# Fitting an antibody to a DUF971 domain

This site on a DUF971 domain-containing protein from a Blastocatellia bacterium poses a mixed chemical problem. Arginines and lysines lie beside hydrophobic side chains and backbone polar groups, so a binder must accommodate charge, cover nonpolar surface and satisfy hydrogen bonds within one small area.

Target sequence: MNAHAAVRPRAIKKIGASELHILWSDGHTSIYRASYLRRHCRCALCVDEWTGRPLLAPEAIPDDLTIVSVELVGQYALHFQWSDGHSTGIYPFAQLRALCPCEQCAGASSSHAPLT

Starting antibody Fv: VH: DVQLQESGPSLVKPSQTLSLTCSVTGDSGSILEWSWIRKFPGNRLEYMGYVYFNGSASYNPSLKSRISITRDTSKNQYYLDLNSVTTEDTATYYCANLPEGYWGQGTLVTVSA VL: DIVLTQSPATLSVTPGNSVSLSCRASQSLSNGLHWYQQKSHESPRLLIKYVSTLESGIPSRFRGRGRGTRFRLSINSVETEDFGMYFCQQLYGDTYTFGGGTKLEIK

Backbone model:
């Protein structure tokens, strides 16, 4: 169960080349490494759309990956251009909130399925 | 960097609508909400509300019947309308983005007959 | 609304001494709390964001800490330019709120 289904971003900021900071409407701040977000891409090149099986080998994503650009998609998601040339992934805000890697959220998220 | 500048009348008569404009210049791509705050005589700060990047707004419940905050993305401006003002609405009005702490310089509005 | 109670209302200090300002919230906050300085006829100046992160350009003598409902701003070795009002502000709720402020003045 995802306890964060109703949140929205209040601020979205690229910090340096490799970090994205999001302040959420629930008061939480999430700090994401670019490589972390890239490894969680759910586009058709990264996840088989029929079976849900991962197509992306996480080891293929360098730890020093950078964010070339980030853009809003409608009122509900972000789209990234990654330094590896990948740009087909769209990340809904609910998915981003569920992916928060902080100690508090990471402990909680180990018992939850990723959002789709 | 982001710069915020308030503009509008410095004097408004009771019962009228107070209308202010916030003009945004500089790199505002990370700003998702635009807020209005006022400072009363005696240094009390009051959050009034914001408009979100999708056009929806949220207001302080104490003002909800009298306030409107809107934006014009083509002009990079957002607006405050406060209806039915009284002398108790005399304050310095600021536009701001509170998550990142960006503030305009403020504009004093006096409500007086 | 989330009430922020600042204490003391006024704090007198001799330059060179250190002080600590208190902000207490009516409910537990995550890390959504900012500290501002405001001098007469100026806009609020962000000092500390998200409880403990020092804003760029702010001297390292300023330090924020806290969790839950209790938050503090410390100023080590107060300088004459530090006198003025200090406000805490919460970003946890949908309606942001400010504390009533602490006036820092010369003893």
């Amino acid at each position: 169960m995802n306890a964060h289904a109703a949140v929205r971003p209040r601020a979205i900021k690229k910090i340096g080349a490799s970090e994205l900071h999001i302040l959420w409407s629930d008061g939480h701040t999430s700090i994401y490494r670019a490589s972390y977000l890239r490894r969680h891409c759910r586009c058709a090149l990264c996840v088989d759309e029929w079976t849900g099986r991962p197509l992306l080998a996480p080891e293929a994503i360098p730890d020093d990956l950078t964010i070339v650009s980030v853009e809003l998609v409608g009122q509900y998601a972000l789209h990234f251009q990654w330094s590896d040339g990948h740009s087909t992934g769209i990340y809904p805000f609910a998915q981003l909130r569920a992916l928060c890697p902080c100690e508090q959220c990471a402990g909680a998220s180990s018992s939850h399925a990723p959002l789709t | 960097d982001v710069q915020l500048q308030e503009s509008g009348p410095s004097l408004v008569k009771p019962s009228q609508t107070l209308s202010l404009t916030c003009s945004v210049t500089g790199d505002s791509g990370s700003i998702l909400e635009w807020s209005w705050i006022r400072k009363f005589p005696g240094n009390r700060l009051e959050y009034m509300g914001y408009v979100y990047f999708n056009g929806s707004a949220s207001y302080n419940p104490s003002l909800k019947s009298r306030i409107s905050i809107t934006r014009d993305t083509s002009k990079n401006q957002y607006y405050l309308d406060l209806n039915s003002v009284t002398t108790e609405d005399t304050a310095t009005y600021y536009c701001a983005n509170l998550p990142e702490g960006y503030w305009g310089q403020g504009t004093l509005v006096t409500v007086s007959a | 609304d989330i009430v922020l109670t600042q204490s003391p209302a006024t704090l007198s200090v001799t330059p060179g001494n250190s002080v600590s300002l208190s902000c207490r919230a009516s409910q537990s906050l995550s890390n959504g709390l900012h500290w501002y300085q405001q001098k007469s006829h100026e806009s609020p100046r962000l000092l500390i964001k998200y409880v403990s992160t020092l804003e760029s350009g702010i001297p390292s003598r300023f330090r924020g800490r806290g969790r839950g409902t209790r938050f503090r701003l410390s100023i080590n070795s107060v300088e004459t330019e530090d006198f003025g009002m200090y406000f805490c502000q919460q970003l946890y709720g949908d309606t942001y709120t400010f504390g009533g402020g602490t006036k820092l003045e010369i003893k």

Every structure here, and every gain, loss or tie, is computed rather than measured. Binder residues carry H: for the heavy chain or L: for the light chain, and unprefixed residues belong to the target. Numbering is sequential along each chain.

At the start, the heavy-chain CDR loops meet Arg8 through Lys13, along with Leu23, Leu72 and Gln75, while CDR-L3 gathers around Arg10. This design is the first running best.

## Candidate 1

Can H:Y102Q be regarded as beneficial for engaging the target?

No, it is predicted to be inconsequential. H:Tyr102 in CDR-H3 only grazes Lys13, and glutamine makes no lasting contact, so there seems little to lose or gain. The starting design stays.

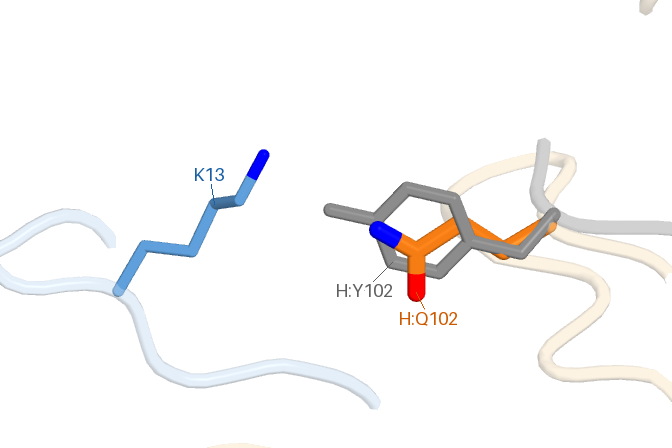
H:Y102Q beside Lys13, with the old side chain gray, the new one orange and target residues blue. Each close-up shows one of several predicted models, with close polar atoms joined by dashes; the description keeps to bonds found in a majority of the models.

## Candidate 2

Does the L:G32L variant bind more tightly than the running best?

Yes, it is predicted to, and the replacement is carried forward. Glycine in CDR-L1 only brushes Gly27, while leucine lightly reaches Ser25 and Asp26 too. The pose shifts, bringing H:Phe53 against Phe93 but parting H:Pro99 from Leu23, L:Tyr92 from Asp26 and the L:Gly93 backbone from Arg10. The benefit may come from this reseating more than from leucine's own faint contacts.

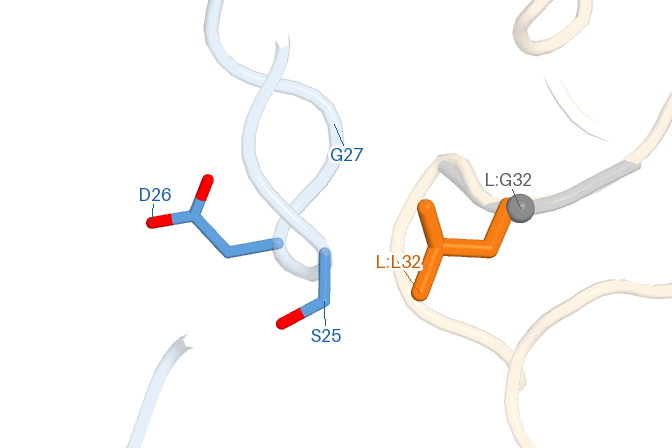
L:G32L near Ser25, Asp26 and Gly27, with the old binder laid onto the new pose.

## Candidate 3

Is L:D94N tolerated without loss of affinity?

Yes, predicted affinity is about unchanged. In the shifted pose, L:Asp94 in CDR-L3 has no stable partner. Neutral asparagine gains a hydrogen bond to Arg8, but L:Tyr96 loses one to Arg10, possibly an even trade. The running best stands.

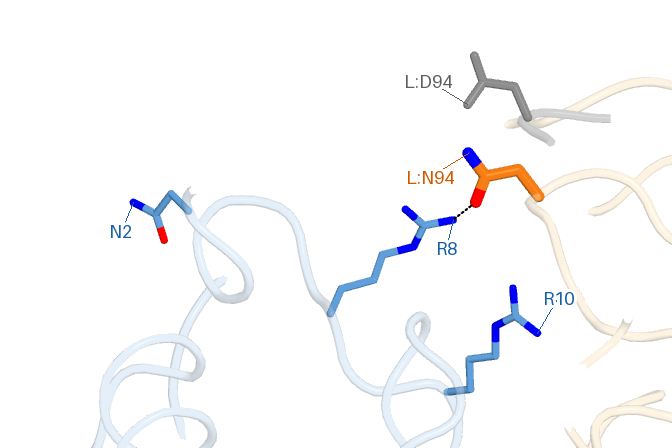
L:D94N with Asn2, Arg8 and Arg10.

## Candidate 4

If we swap in L:L32Y and L:L91W, does the binder hold the target any differently?

Yes, its modelled hold is far weaker, and the pair is dropped. L:Leu32 lies lightly against Ser25 through Gly27, while L:Leu91 in CDR-L3 packs against Arg10 and shares a backbone hydrogen bond with it. The variant has no reliable pose. Two larger rings may crowd this region, but neither can be singled out.

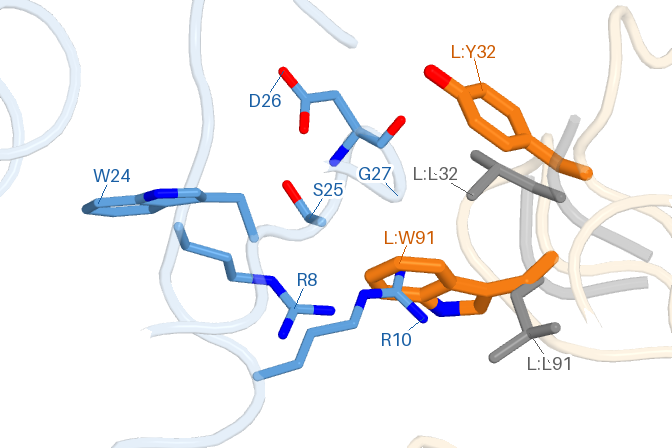
L:L32Y and L:L91W laid onto the earlier pose, near Arg8, Arg10 and Trp24 through Gly27.

## Candidate 5

Does the variant with H:Y52L and L:Y96H outperform the running best?

No, it is predicted to underperform badly and is discarded. H:Tyr52 in CDR-H2 rests against Arg8 and hydrogen-bonds to the Pro9 backbone, while L:Tyr96 in CDR-L3 both packs against and hydrogen-bonds to Arg10. No dependable pose emerges, so the new contacts are unknown. Leucine lacks the ring and hydroxyl, and histidine is shorter, so both arginines may lose support.

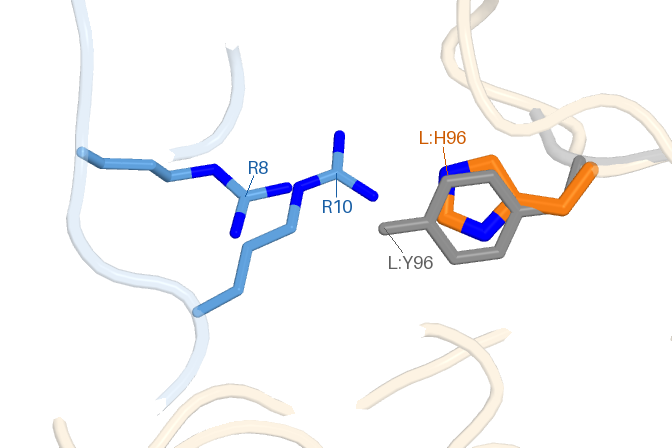
L:Y96H near Arg8 and Arg10, with the variant laid onto the earlier pose.

## Candidate 6

Can H:L32V with H:N54D be regarded as beneficial?

Yes, the pair is predicted to help, and both are kept. In CDR-H1, leucine spans Pro9 through Ile12, whereas the smaller valine meets Arg10 and Leu72. In CDR-H2, aspartate retains asparagine's contact with Gln75 and adds a salt bridge to Arg8.

The pose shifts: H:Ser30 moves from Lys13 to Ile12, H:Tyr52 packs against Pro9, H:Ser56 hydrogen-bonds to Arg8, and H:Pro99 leaves Arg10. Charge pairing is a plausible contributor, but its effect cannot be separated from valine's.

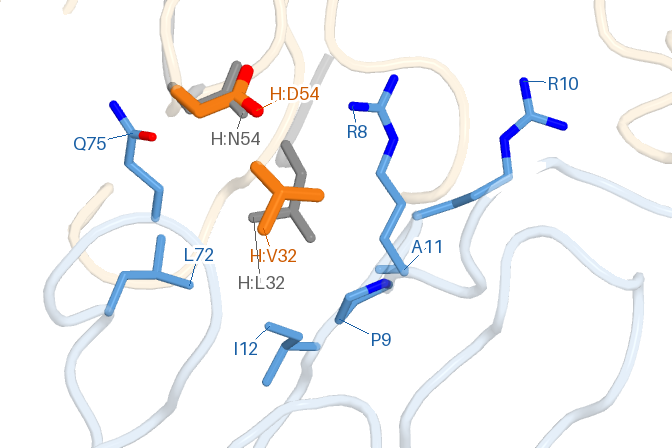
H:L32V and H:N54D with Arg8 through Ile12, Leu72 and Gln75.

## Candidate 7

Does the variant with L:L32Y and L:Y96R bind more tightly?

No, predicted binding is much weaker, and neither is kept. L:Leu32 now packs against Leu23 and Gly27; tyrosine retains Leu23 and hydrogen-bonds to the Gly27 backbone. At L:96, arginine replaces tyrosine's packing and hydrogen bond with a positive charge close to Arg10. H:Val32 gains Pro9, but L:Leu91 loses its backbone bond to Arg10. Repulsion is a likely cause, although L:L32Y has now featured in two large losses and may share the blame.

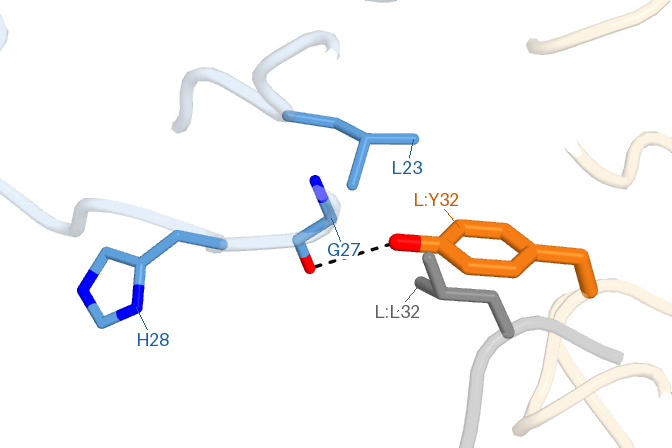
L:L32Y with Leu23, Gly27 and His28.

## Candidate 8

Are H:S30L and H:F53Q tolerated without loss of affinity?

Yes, predicted affinity even improves, and this becomes the running best. In CDR-H1, serine meets only Ile12, while leucine also covers Val70 and Glu71. In CDR-H2, glutamine gives up phenylalanine's contacts with Leu72, Gly74 and Phe93, but stays against Gln75 and hydrogen-bonds to its backbone. A backbone bond to Arg10 passes from L:Leu91 to L:Asp94. Better hydrophobic coverage, the new polar contact or both could explain the gain.

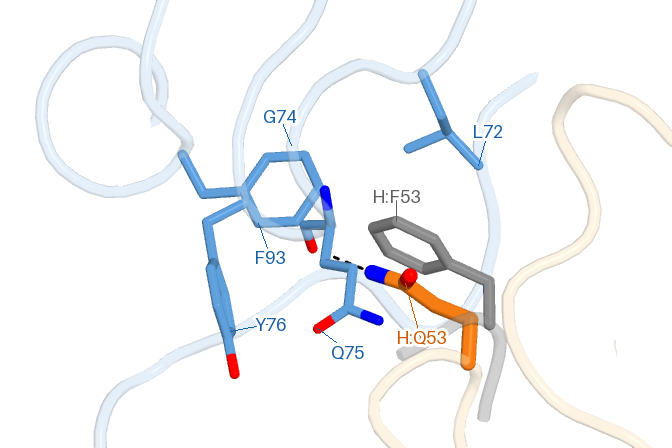
H:F53Q with Leu72, Gly74, Gln75, Tyr76 and Phe93.

## Candidate 9

If we swap in H:V32Y and L:G93T, does the binder's hold change?

Yes, it is predicted to weaken severely, so the running best stays. H:Val32 sits against Arg10 and Leu72, and L:Gly93 in CDR-L3 shares a backbone hydrogen bond with Arg10. The variant cannot be placed with confidence. Tyrosine may be too large for valine's space, or threonine may disfavor a loop shape that glycine allows.

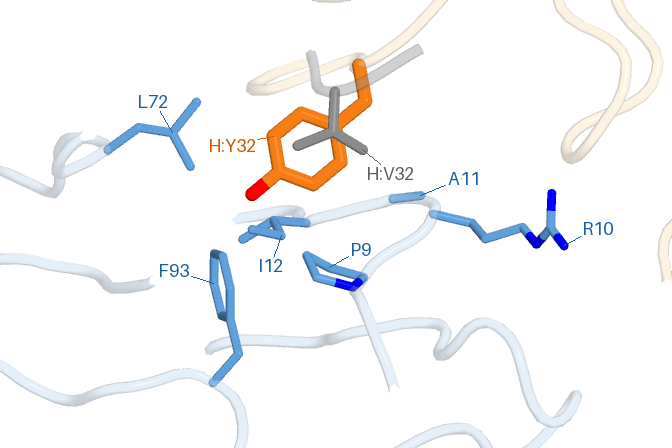
H:V32Y with Pro9 through Ile12, Leu72 and Phe93.

## Candidate 10

Does the variant with H:Y52F and L:D94Y outperform the running best?

No, it is predicted to underperform and is set aside. Phenylalanine still packs against Arg8 and Pro9 but, lacking the hydroxyl, loses the bond to the Pro9 backbone. Tyrosine at L:94 keeps the backbone bond to Arg10 and reaches Ser25. H:Val32 gains Pro9 and H:Pro99 gains Arg10, but the salt bridge from H:Asp54 to Arg8 disappears. The extra packing apparently fails to repay the lost polar contacts.

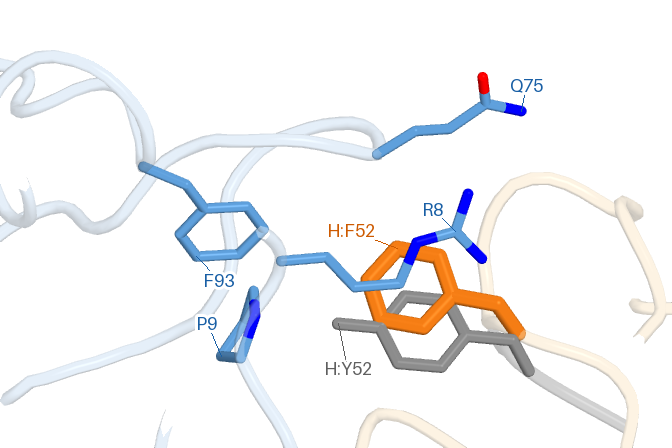
H:Y52F with Arg8, Pro9, Gln75 and Phe93.

## Candidate 11

Can H:S28T with L:Y96W be regarded as beneficial?

Yes, the pair is computed to be beneficial and is carried forward. Neither serine nor threonine at H:28 in CDR-H1 makes steady target contact. Tryptophan keeps tyrosine's packing against Arg10 without its hydrogen bond. Framework residue H:Tyr47 now bonds to Arg10 while L:Gly93 lets go, and H:Glu100 packs against Lys13. A broad aromatic face suits arginine's flat, charged group, making tryptophan the likelier contributor, though it is not tested alone.

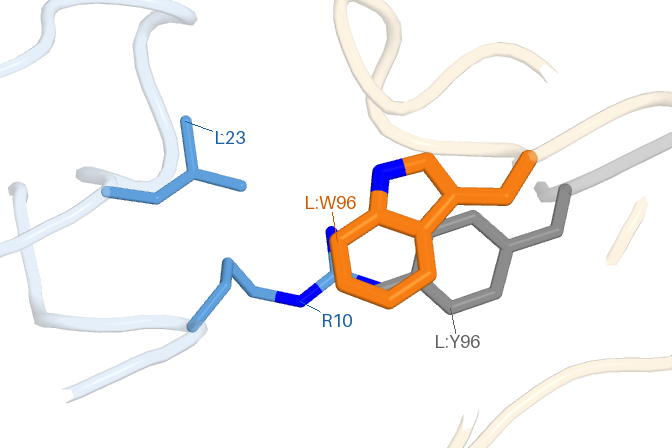
L:Y96W with Arg10 and Leu23.

## Candidate 12

Does the variant with H:Y52H and L:L32D bind more tightly?

No, predicted binding is far weaker, and both are dropped. Histidine preserves the Arg8 contact and the Pro9 backbone bond but no longer packs against Pro9. Aspartate, a poor partner for nonpolar surface, loses leucine's contacts with Leu23 and Gly27. L:Gly93 regains Arg10, but H:Gln53 loses its bond to Gln75 and H:Asp54 leaves Tyr76. Reduced packing on both chains may account for the decline.

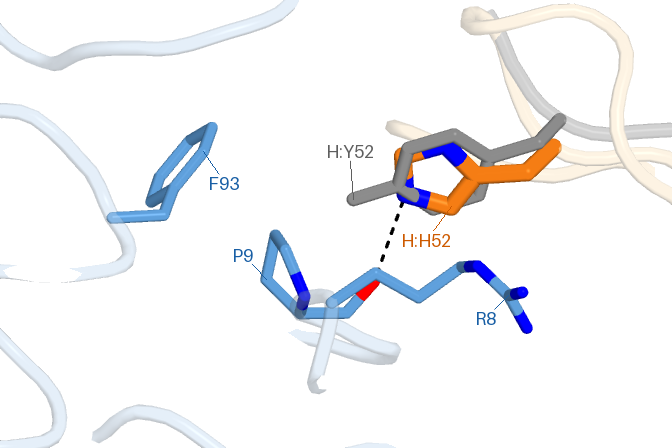
H:Y52H with Arg8, Pro9 and Phe93.

## Candidate 13

Are H:D54F and L:D94Q tolerated without loss of affinity?

No, much predicted affinity is lost, and the running best stands. H:Asp54 pairs with Arg8 and lies against Gln75 and Tyr76; phenylalanine meets only Gly74 and Gln75. Glutamine at L:94 keeps the backbone bond to Arg10 but forfeits the salt bridge that aspartate now makes there. H:Gln53 also loses Gln75, and L:Tyr92 loses Gly27. Either missing salt bridge, or the disturbance to CDR-H2, could be responsible.

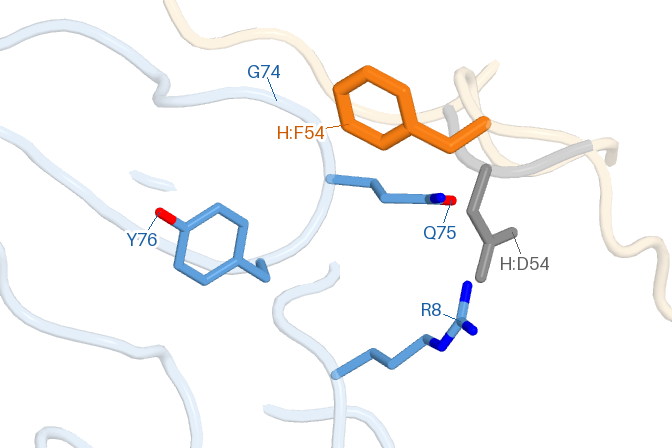
H:D54F with Arg8, Gly74, Gln75 and Tyr76.

## Candidate 14

If we swap in H:L30I and H:Y52E, does the binder hold on differently?

Yes, its predicted hold is far poorer, with no reliable pose, and neither is kept. Isoleucine branches closer to the backbone than leucine and may fit Ile12, Val70 and Glu71 less well. Glutamate could in principle pair with Arg8, but it removes the ring that covers Arg8 and Pro9 and the hydroxyl that bonds to the latter. Their separate costs are unknown.

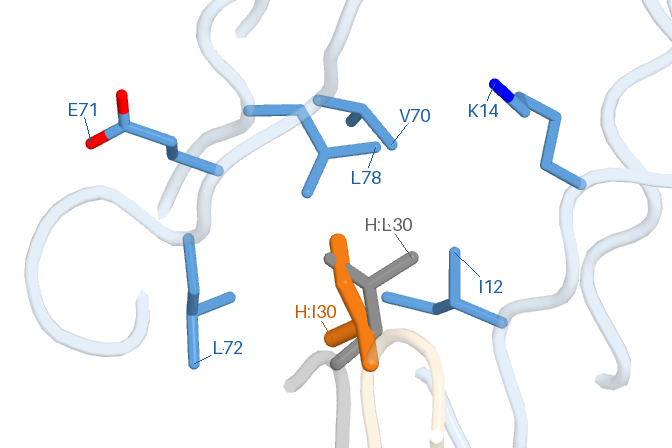
H:L30I with Ile12, Lys14, Val70, Glu71, Leu72 and Leu78.

## Candidate 15

Does the L:D94A variant outperform the running best?

No, predicted performance is on par, so aspartate stays. Alanine loses the salt bridge to Arg10 yet keeps the backbone hydrogen bond. The charge seems dispensable, perhaps because H:Glu33 also pairs with Arg10. This points toward H:D54F as the costlier replacement in candidate 13.

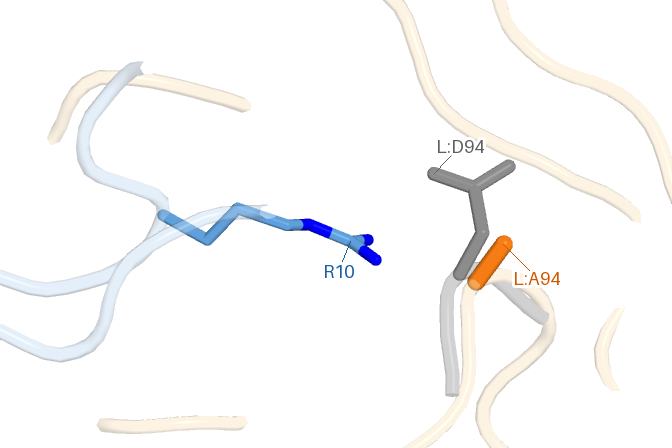
L:D94A beside Arg10.

## Candidate 16

Can H:D54M with L:Y50V be regarded as beneficial?

No, the pair is predicted to be highly detrimental and is discarded. Methionine meets only Gly74, giving up Arg8, Gln75 and Tyr76. In CDR-L2, tyrosine grazes Ala11 and Leu23, whereas valine packs against Leu23.

The pose shifts, bringing H:Pro99 to Arg10, H:Glu100 to Ala11 and L:Leu32 to Ser25, but H:Glu33 and H:Tyr47 both release Arg10. Losing polar partners for both arginines probably outweighs the new packing.

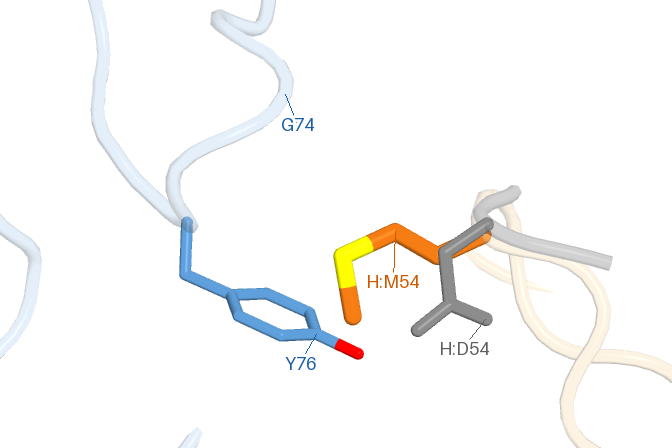
H:D54M near Gly74 and Tyr76, with the old binder laid onto the new pose.

## Candidate 17

Does the variant with H:I31V and L:Y92K bind more tightly?

No, predicted binding is essentially unchanged, and the running best stays. Isoleucine and valine in CDR-H1 both just skim Leu72. In CDR-L3, lysine only brushes Gly27, against which tyrosine packs. Both positions appear peripheral, which may be why a positive charge is tolerated here.

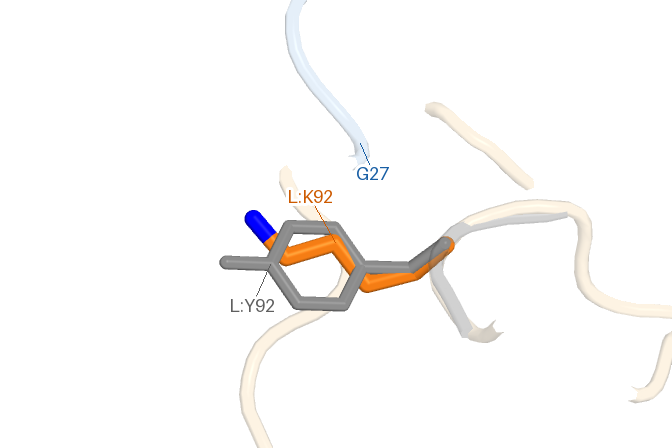
L:Y92K beside Gly27.

## Candidate 18

Is H:L30F tolerated without loss of affinity?

No, predicted affinity falls, and leucine stays. Phenylalanine still meets Ile12 and Val70 but loses Glu71. This lone replacement suggests that shape matters as well as hydrophobicity, with a rigid ring fitting less well than a branched chain.

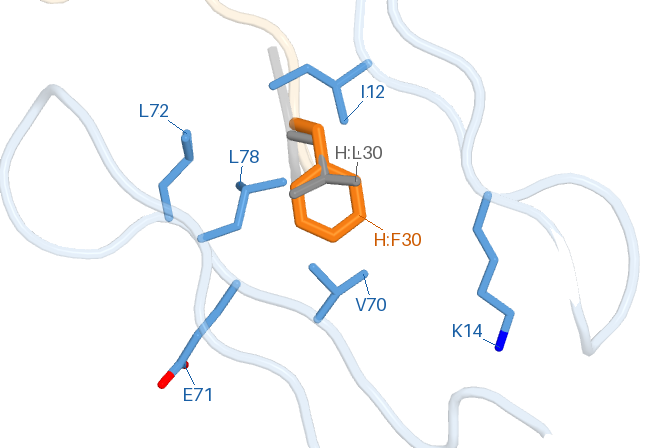
H:L30F with Ile12, Lys14, Val70, Glu71, Leu72 and Leu78.

## The resulting design

The best overall is candidate 11, which carries H:S28T, H:S30L, H:L32V, H:F53Q, H:N54D, L:G32L and L:Y96W. It is predicted to bind far better than the start, with a confidently modelled interface.

Final sequence: VH: DVQLQESGPSLVKPSQTLSLTCSVTGDTGLIVEWSWIRKFPGNRLEYMGYVYQDGSASYNPSLKSRISITRDTSKNQYYLDLNSVTTEDTATYYCANLPEGYWGQGTLVTVSA VL: DIVLTQSPATLSVTPGNSVSLSCRASQSLSNLLHWYQQKSHESPRLLIKYVSTLESGIPSRFRGRGRGTRFRLSINSVETEDFGMYFCQQLYGDTWTFGGGTKLEIK

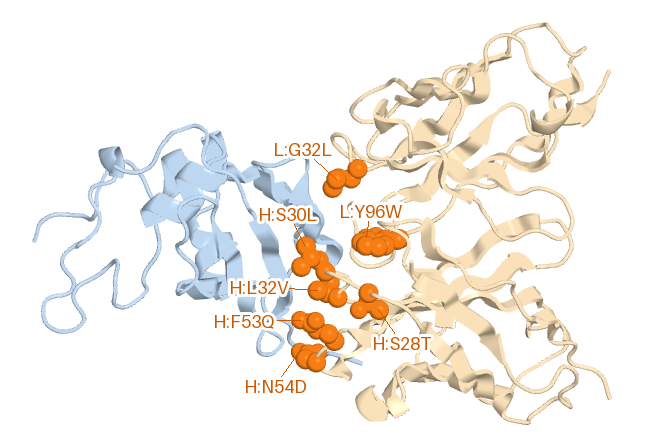
The final complex, with the target pale blue, the binder pale orange and side chains that differ from the start as orange spheres.

## What this target wants

The predictions favor surrounding both arginines with aromatic rings and acidic partners. Arg8 is met by H:Asp54, hydrogen bonds from H:Tyr50 and H:Ser56, and the ring of H:Tyr52, which also bonds to the Pro9 backbone. Arg10 is met by H:Glu33, H:Tyr47, H:Tyr50, L:Trp96 and the L:94 backbone. Nearby, H:Glu100 pairs with Lys13 and H:Gln53 bonds to the Gln75 backbone.

On the nonpolar patches, the predictions favor aliphatic side chains of modest size: H:Leu30 against Ile12 and Val70, H:Val32 against Leu72, and L:Leu32 against Leu23. H:31, H:102, L:92 and the L:94 side chain appear more forgiving.

The predictions disfavor phenylalanine at H:30. With less certainty, because these replacements come in pairs, they also disfavor replacing H:Tyr52, making H:54 hydrophobic, putting a positive charge at L:96, using aspartate at L:32, and placing bulky rings at H:32, L:32 or L:91.